# Fitting an antibody to a transcriptional repressor

This site on a transcriptional repressor from Actinomycetes posed a problem of mixed chemistry. It presented positively charged arginines, small hydroxyl side chains and nonpolar proline rings. A binder had to cover this surface while compensating polar groups for the water they lost.

Target sequence: MTTGHDATLTDQVRRAGMRATPGRVAALDFLRSHPHSTAAEVHAGIAARLPSLSMQSVHNVVNDLTEKGLLRRVDVPGAARYETQTGDNHHHIRCVFCHRIEDVECVTGEAPCLTPAAHASMPVLLSADVTFQAICAQCAELRESA

Starting antibody Fv: VH: QVQLQESGPGLVKPSETLSLTCTVSGFSVSDFAGHWVRQAPGKGLEWLGVIGPGGDPLYNTPFTSRLTISVDTSKNQFSLKLSSVTAADTAVYYCARLDEGEDDHWGQGTLVTVSS VL: EIVLTQSPDFQSVTPKEKVTITCRASQSVYEDLHWYQQKPDQSPKLLIKHADELESGIPSRFSGSGSGTDFTLTINSLEAEDAATYYCQQIWTDKITFGQGTKLEIK

Predicted starting complex, target first:
Amino acid sequence: MTTGHDATLTDQVRRAGMRATPGRVAALDFLRSHPHSTAAEVHAGIAARLPSLSMQSVHNVVNDLTEKGLLRRVDVPGAARYETQTGDNHHHIRCVFCHRIEDVECVTGEAPCLTPAAHASMPVLLSADVTFQAICAQCAELRESA
Amino acid sequence: QVQLQESGPGLVKPSETLSLTCTVSGFSVSDFAGHWVRQAPGKGLEWLGVIGPGGDPLYNTPFTSRLTISVDTSKNQFSLKLSSVTAADTAVYYCARLDEGEDDHWGQGTLVTVSS
Amino acid sequence: EIVLTQSPDFQSVTPKEKVTITCRASQSVYEDLHWYQQKPDQSPKLLIKHADELESGIPSRFSGSGSGTDFTLTINSLEAEDAATYYCQQIWTDKITFGQGTKLEIK
């Protein structure tokens, strides 16, 4: 269903150089309120609204939106996850047991958040992508009581 | 190669239920939605409804009280039932896969005549 | 419900001429407007997807344009096999609608 949110998201898609389609707009809308979702979770979340949209099409949608900079892909073990919060170069932290993902602020507040040692062959840095592996407090507590 | 084919009785008596089946090959009905569209003789295309991969149907508003669309994943088929038919329901009925991100595929259509 | 209104309902056209068919939506469908061709006793055939994207295998004489509520299908040099009925379709909302159709005949 089209709304005021859809009009704003539609403009974002157009500014990125893509045609505004129901799938693209719905995926962006879903991911704004459900960060770190997989393509399967996106499809499940919008399927009732867009029954004509296949799982294969949702994969294409999130990949295209990522390529155009409207989504950021979070590469973790298992299925890739996606989020709309881009450009701030934030990082992620993942619990290795329950797989919960949380955002971690960029230390410098701007991209690139981390600077490697001097790179003569690739001197122009754009971003740094870090995923910390950790044990969340809940999982750590459960493991101690066992 | 994706193929859809409608099957069912070509003649239905008034007040009875029109029943059609769409047999699909080249894809699974569990992966793609199935649509029904009809066209009365000399008239335009009328979308009837869709059944999504999850098995939840959505119907065009005028048909919500008479139309049932269902899926049978074991036979790779989806089906249409339209109850209480009248002569106004005489049409060519098409099944189709109308996915936003994929190519269109239509059945060849089957004429259903509602007559005494 | 989004109503699609096509114009004209019917047109008789000389071969090699340019033909323009319009489709107006009752509310914005952005670019989610598609064009179909249907010849007698045949299933509809998709010509243009997303307002202006030519479908694979469709001759380049067909083109589409428009956004929001006003859309156009153009046949730049009409051929005899283009005699058919043309429909616009939207899938922007959860329920699909078709225009009433435009029949093209060759003089």

All structures and effects on binding here were computational calls, not measurements. Numbering ran sequentially along each chain. Residues marked heavy or light belonged to the binder, and unmarked ones to the target. Each mutant was made from the incumbent, the best design so far, and compared with it.

## 1. Heavy P57T

With heavy P57T introduced, predicted affinity rose. Neither residue at this CDR-H2 position touched the target steadily. Nearby, heavy D56 gained packing on A48 and P51, and heavy V50 on S52, although some contacts disappeared, including the heavy H35 hydrogen bond to S52. Removing proline's backbone constraint may have let the loop settle differently. The substitution was kept.

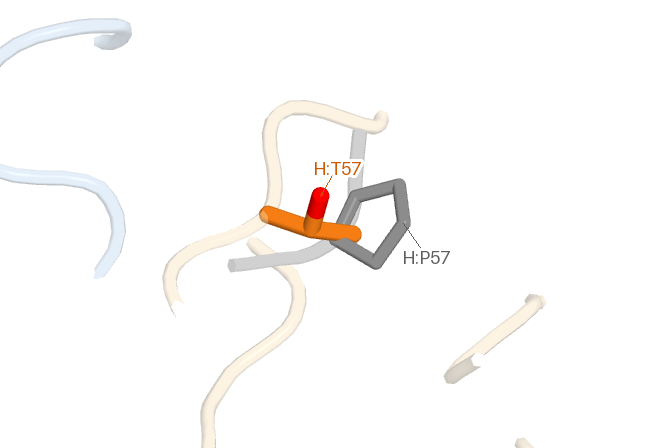
Heavy P57T, with no target residue near enough to draw; close-ups show old side chains gray, new ones orange and target residues blue. Dashes in these pictures mark polar contacts in a single prediction; a bond that most other predictions lack is treated as absent in the text.

## 2. Heavy D99G and G101S

Under heavy D99G and G101S, the modelled interface became far weaker. In CDR-H3, heavy D99 had hydrogen-bonded to S54 and S57, while heavy G101 grazed S57. The mutant could not be placed reliably. Relocating a glycine may have disturbed the loop, but neither substitution could be blamed alone.

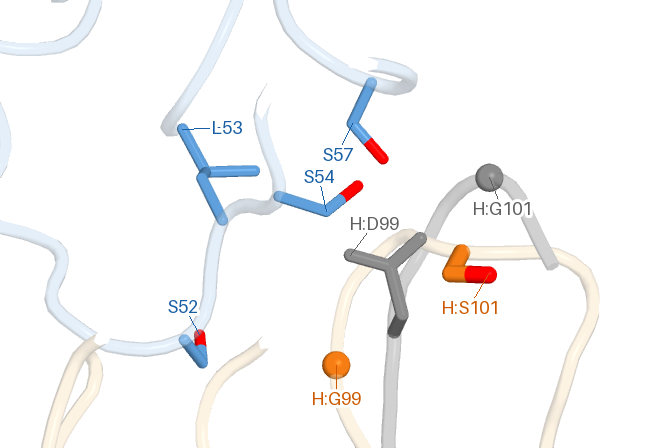
Heavy D99G and G101S laid onto the earlier pose, beside S52, L53, S54 and S57.

## 3. Heavy E100V and light H50D

The mutant with heavy E100V and light H50D had far lower predicted affinity than the incumbent. Heavy E100 had hydrogen-bonded to T21, and light H50 had rested against R19. No dependable pose emerged. Valine's side chain cannot hydrogen-bond and aspartate lacks histidine's ring, so either change could have contributed.

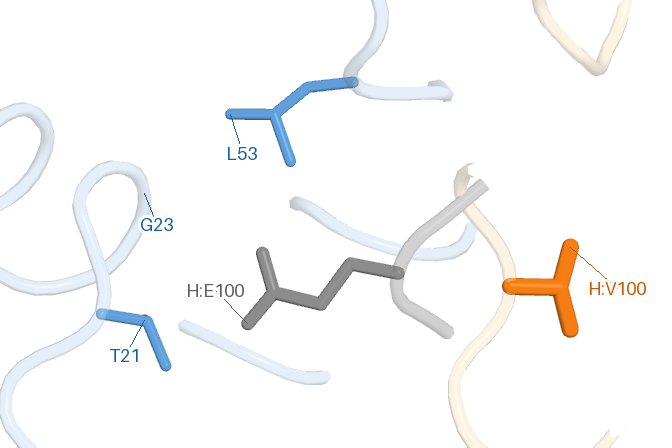
Heavy E100V with T21, G23 and L53.

## 4. Light E53H

Once light E53H was made, the binder was predicted to grip about as tightly as the incumbent. The CDR-L2 glutamate had formed a salt bridge with R19, which histidine only brushed. That ion pair apparently added little, and the incumbent stayed.

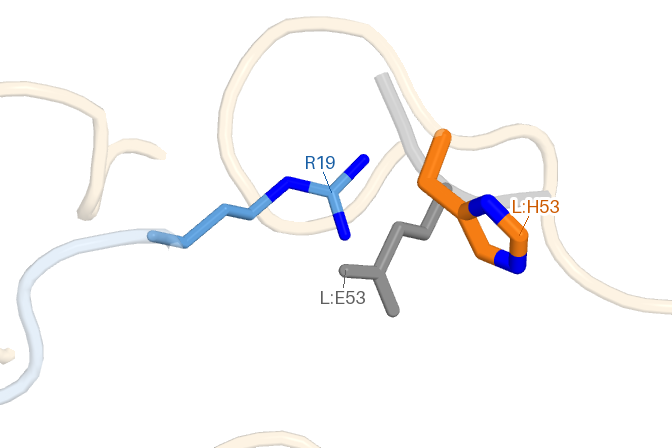
Light E53H beside R19.

## 5. Heavy H35R

The binder carrying heavy H35R matched the incumbent in predicted binding. Both CDR-H1 side chains scarcely reached S52. Elsewhere, heavy E100 and light D32 gained salt bridges to R19, while heavy D99 lost hydrogen bonds to S54 and S57. These shifts may have cancelled, and the substitution was not kept.

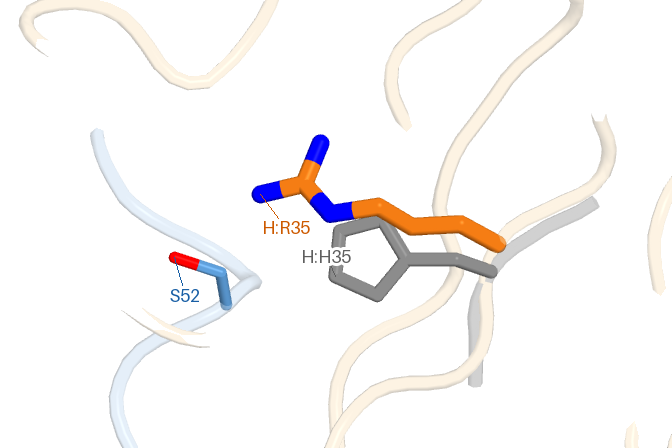
Heavy H35R beside S52.

## 6. Heavy G54L

With heavy G54L introduced, computed affinity rose. Glycine had made no lasting contact, whereas leucine reached from CDR-H2 to the helical residues H43 and A44. Burying this nonpolar side chain probably outweighed the contacts lost between light W92 and H5 and between heavy V50 and S52. This mutant became the incumbent.

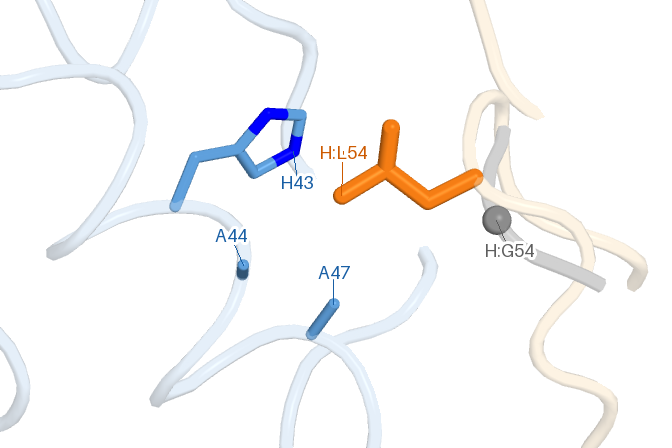
Heavy G54L with H43, A44 and A47.

## 7. Light E31Y

Under light E31Y, the predicted interface weakened. The CDR-L1 glutamate had paired with R14 and lain against R19. Tyrosine kept the R19 contact but lost the salt bridge, suggesting that a neutral ring served these arginines less well than a carboxylate.

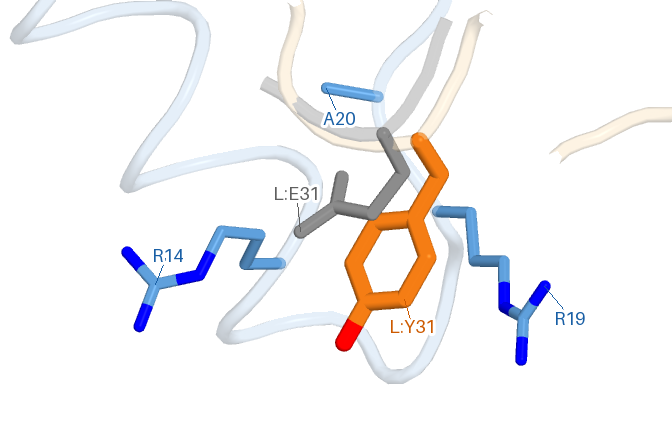
Light E31Y with R14, R19 and A20.

## 8. Light D94I

The light D94I mutant had lower computed affinity than the incumbent. The CDR-L3 aspartate had nestled against the L50–S52 loop, hydrogen-bonding to the backbone and side chain of S52. Isoleucine merely skimmed T3, R49 and L50. Its branched, nonpolar bulk may have suited this spot poorly, and new hydrogen bonds from heavy D99 and E100 apparently did not compensate.

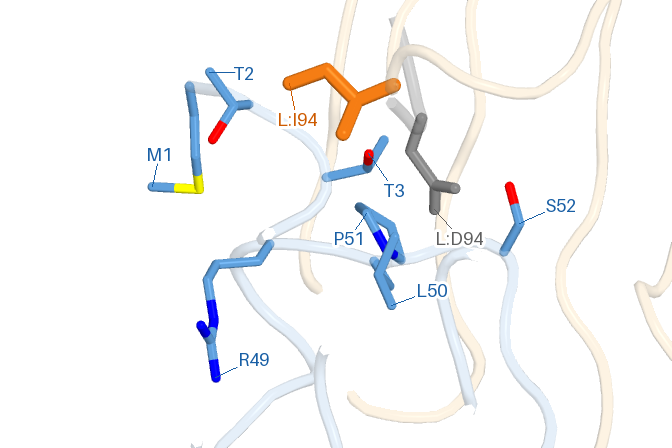
Light D94I with T3, R49, L50, P51 and S52.

## 9. Heavy D99T

Once heavy D99T was made, the expected grip was about the same. Aspartate's hydrogen bond to S57 gave way to a marginal contact, so neither that bond nor the charge seemed essential. The incumbent retained aspartate.

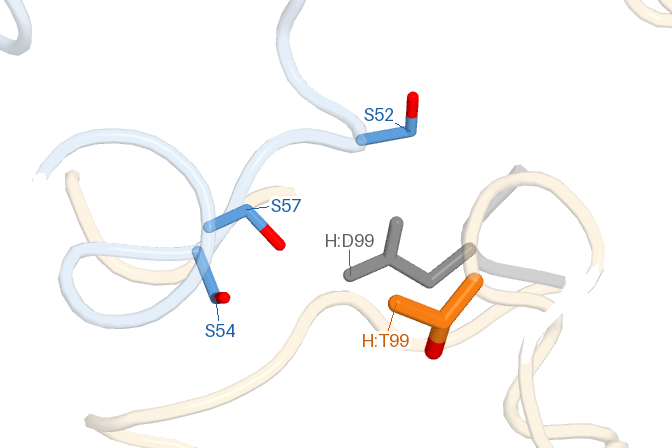
Heavy D99T with S52, S54 and S57.

## 10. Heavy A33D

The binder carrying heavy A33D fell far short of the incumbent in predicted binding. The CDR-H1 alanine had sat against S52, and the mutant yielded no trustworthy pose. A larger, charged group probably crowded the target loop or was costly to strip of water.

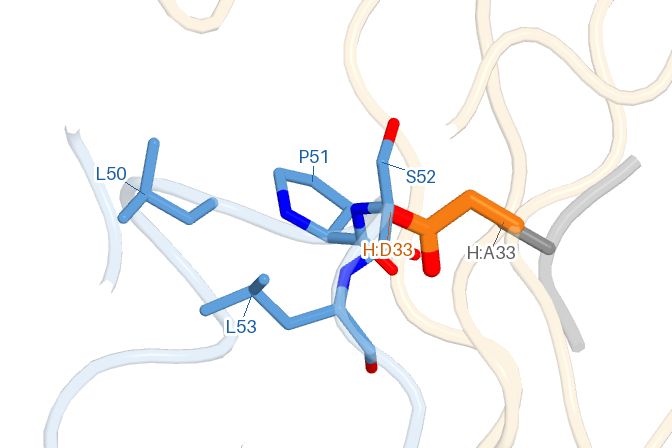
Heavy A33D laid onto the earlier pose, beside L50, P51, S52 and L53.

## 11. Light Y30D and E31D

With light Y30D and E31D introduced, predicted affinity fell. Light position 30 traded packing on T10 for a salt bridge to R14, while light position 31 switched its bridge from R14 to R19. Light W92 also left T21. The new ion pairs may not have repaid the lost packing, though the two substitutions' effects could not be separated.

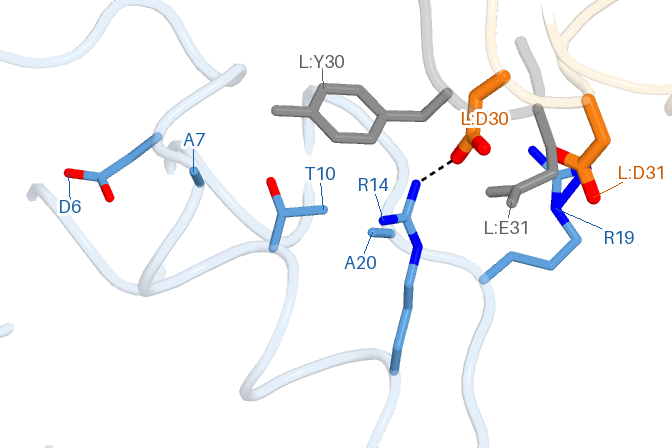
Light Y30D and E31D with T10, R14 and R19.

## 12. Light I91R

Under light I91R, the modelled interface became stronger. Isoleucine in CDR-L3 had grazed P22 and S52, and arginine grazed only P22, so direct contacts did not explain the gain. The effect may have been indirect: heavy V50 and heavy P53 gained packing on S52 and L53, respectively, and heavy E100 gained a hydrogen bond to T21. The substitution was carried forward.

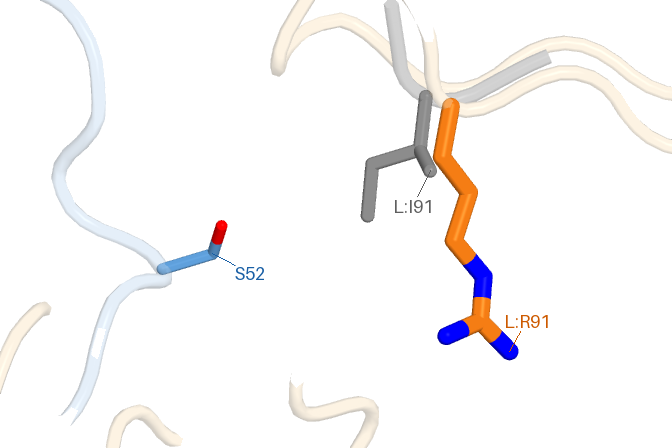
Light I91R beside S52.

## 13. Heavy A33G and light Y30D

The mutant with heavy A33G and light Y30D had predicted affinity similar to the incumbent's. Glycine loosened the contact with S52, but heavy H35 packed there instead, perhaps compensating. Light D30 again exchanged T10 packing for an R14 salt bridge, and light E31 moved its bridge to R19. Neither substitution was kept.

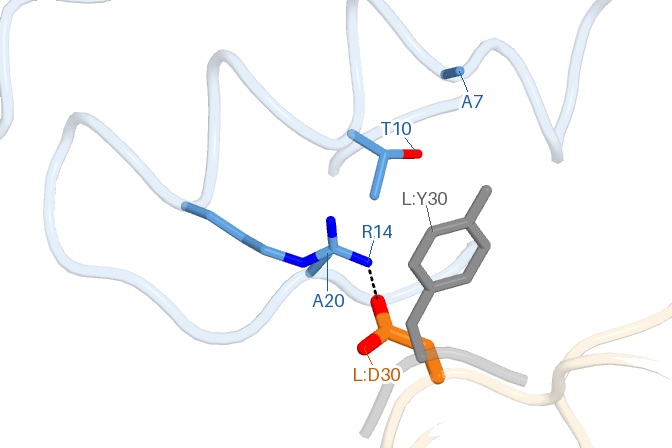
Light Y30D with A7, T10, R14 and A20.

## 14. Heavy G101D and light D94A

Once heavy G101D and light D94A were made, the binder was predicted to grip more tightly. Heavy G101 had offered S57 a backbone hydrogen bond; aspartate packed against S57 and hydrogen-bonded to both S57 and N60. Light A94 gave up the bonds to S52 and only brushed R49 and L50. The new helix contacts plausibly outweighed that loss, but neither substitution was tested alone. Both entered the incumbent.

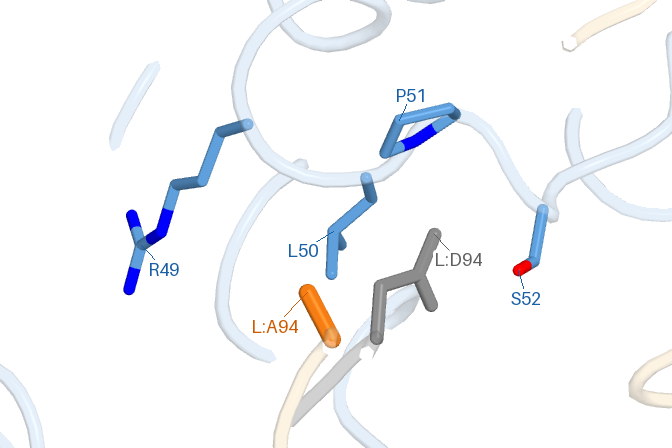
Light D94A with R49, L50, P51 and S52.

## 15. Heavy E100D

The binder carrying heavy E100D matched the incumbent in computed binding. Glutamate had hydrogen-bonded to T21 and the G23 backbone, while the shorter aspartate made only glancing contact with L53 and S57. The contacts did not explain this tolerance, though the retained charge may have helped. Glutamate stayed.

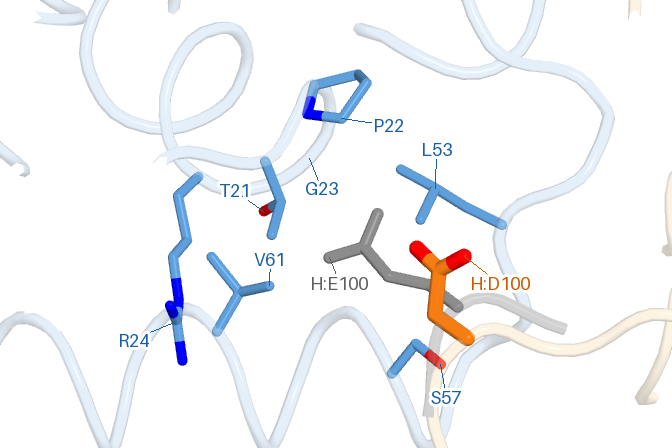
Heavy E100D with T21, G23, L53 and S57.

## 16. Heavy D56Y

With heavy D56Y introduced, predicted affinity held steady. Both side chains lay against A47, A48 and P51, suggesting that this nonpolar patch needed no particular charge. Heavy V50 lost contact with P51, and heavy E100 its packing on L53. The incumbent was unchanged.

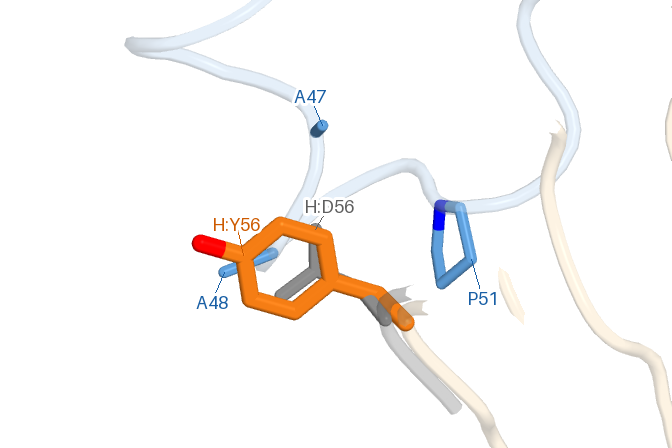
Heavy D56Y with A47, A48 and P51.

## 17. Heavy D31N and light R91S

Under heavy D31N and light R91S, the modelled interface became neither stronger nor weaker. Heavy N31 turned a faint contact with M55 into a hydrogen bond between backbones, while light S91, like arginine, hardly met P22. Lost hydrogen bonds from heavy D99 to S57 and heavy E100 to T21 may have offset the gain. The pair was not adopted.

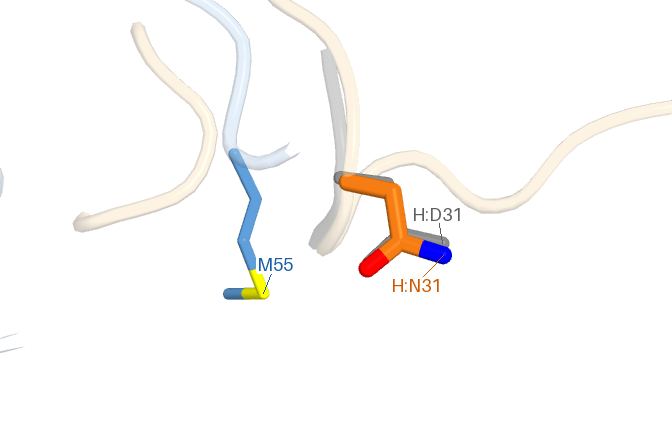
Heavy D31N beside M55.

## What the target wanted

The best design was mutant 14, which carried heavy G54L, P57T and G101D with light I91R and D94A. Its interface was confidently modelled, and its predicted binding was far better than the starting design's.

Final sequence: VH: QVQLQESGPGLVKPSETLSLTCTVSGFSVSDFAGHWVRQAPGKGLEWLGVIGPLGDTLYNTPFTSRLTISVDTSKNQFSLKLSSVTAADTAVYYCARLDEDEDDHWGQGTLVTVSS VL: EIVLTQSPDFQSVTPKEKVTITCRASQSVYEDLHWYQQKPDQSPKLLIKHADELESGIPSRFSGSGSGTDFTLTINSLEAEDAATYYCQQRWTAKITFGQGTKLEIK

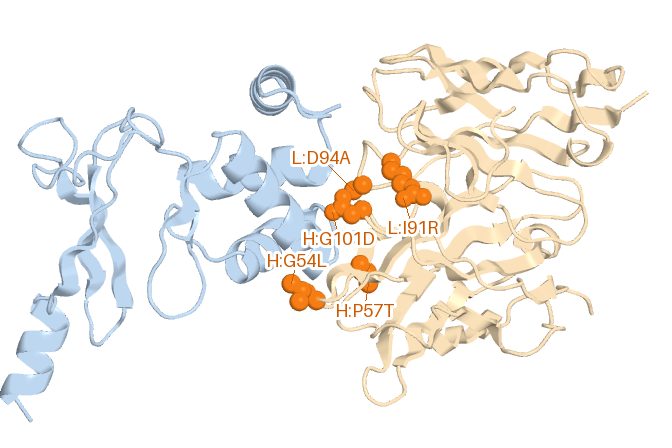
The final complex, with the target pale blue, the binder pale orange and side chains differing from the start as orange spheres.

The predictions favored a nonpolar side chain at heavy 54 against H43, A44 and A47, threonine over proline at heavy 57, and a small residue at heavy 33 beside S52. They favored aspartate at heavy 101, bonding to S57 and N60, in combination with alanine at light 94. Arginine was preferred to isoleucine at light 91, perhaps indirectly.

Elsewhere, the favored design placed glutamate at light 31 against R14, aromatic rings at light 30, 50 and 92 against T10, R19 and P22, respectively, and an acid at heavy 100 near T21. Heavy 35, 56 and 99 and light 53 each tolerated a replacement.

The predictions argued against aspartate at heavy 33, tyrosine at light 31 and isoleucine at light 94. They also disfavored combining heavy D99G with G101S, heavy E100V with light H50D, or light Y30D with E31D, even though that last pair formed salt bridges to both R14 and R19.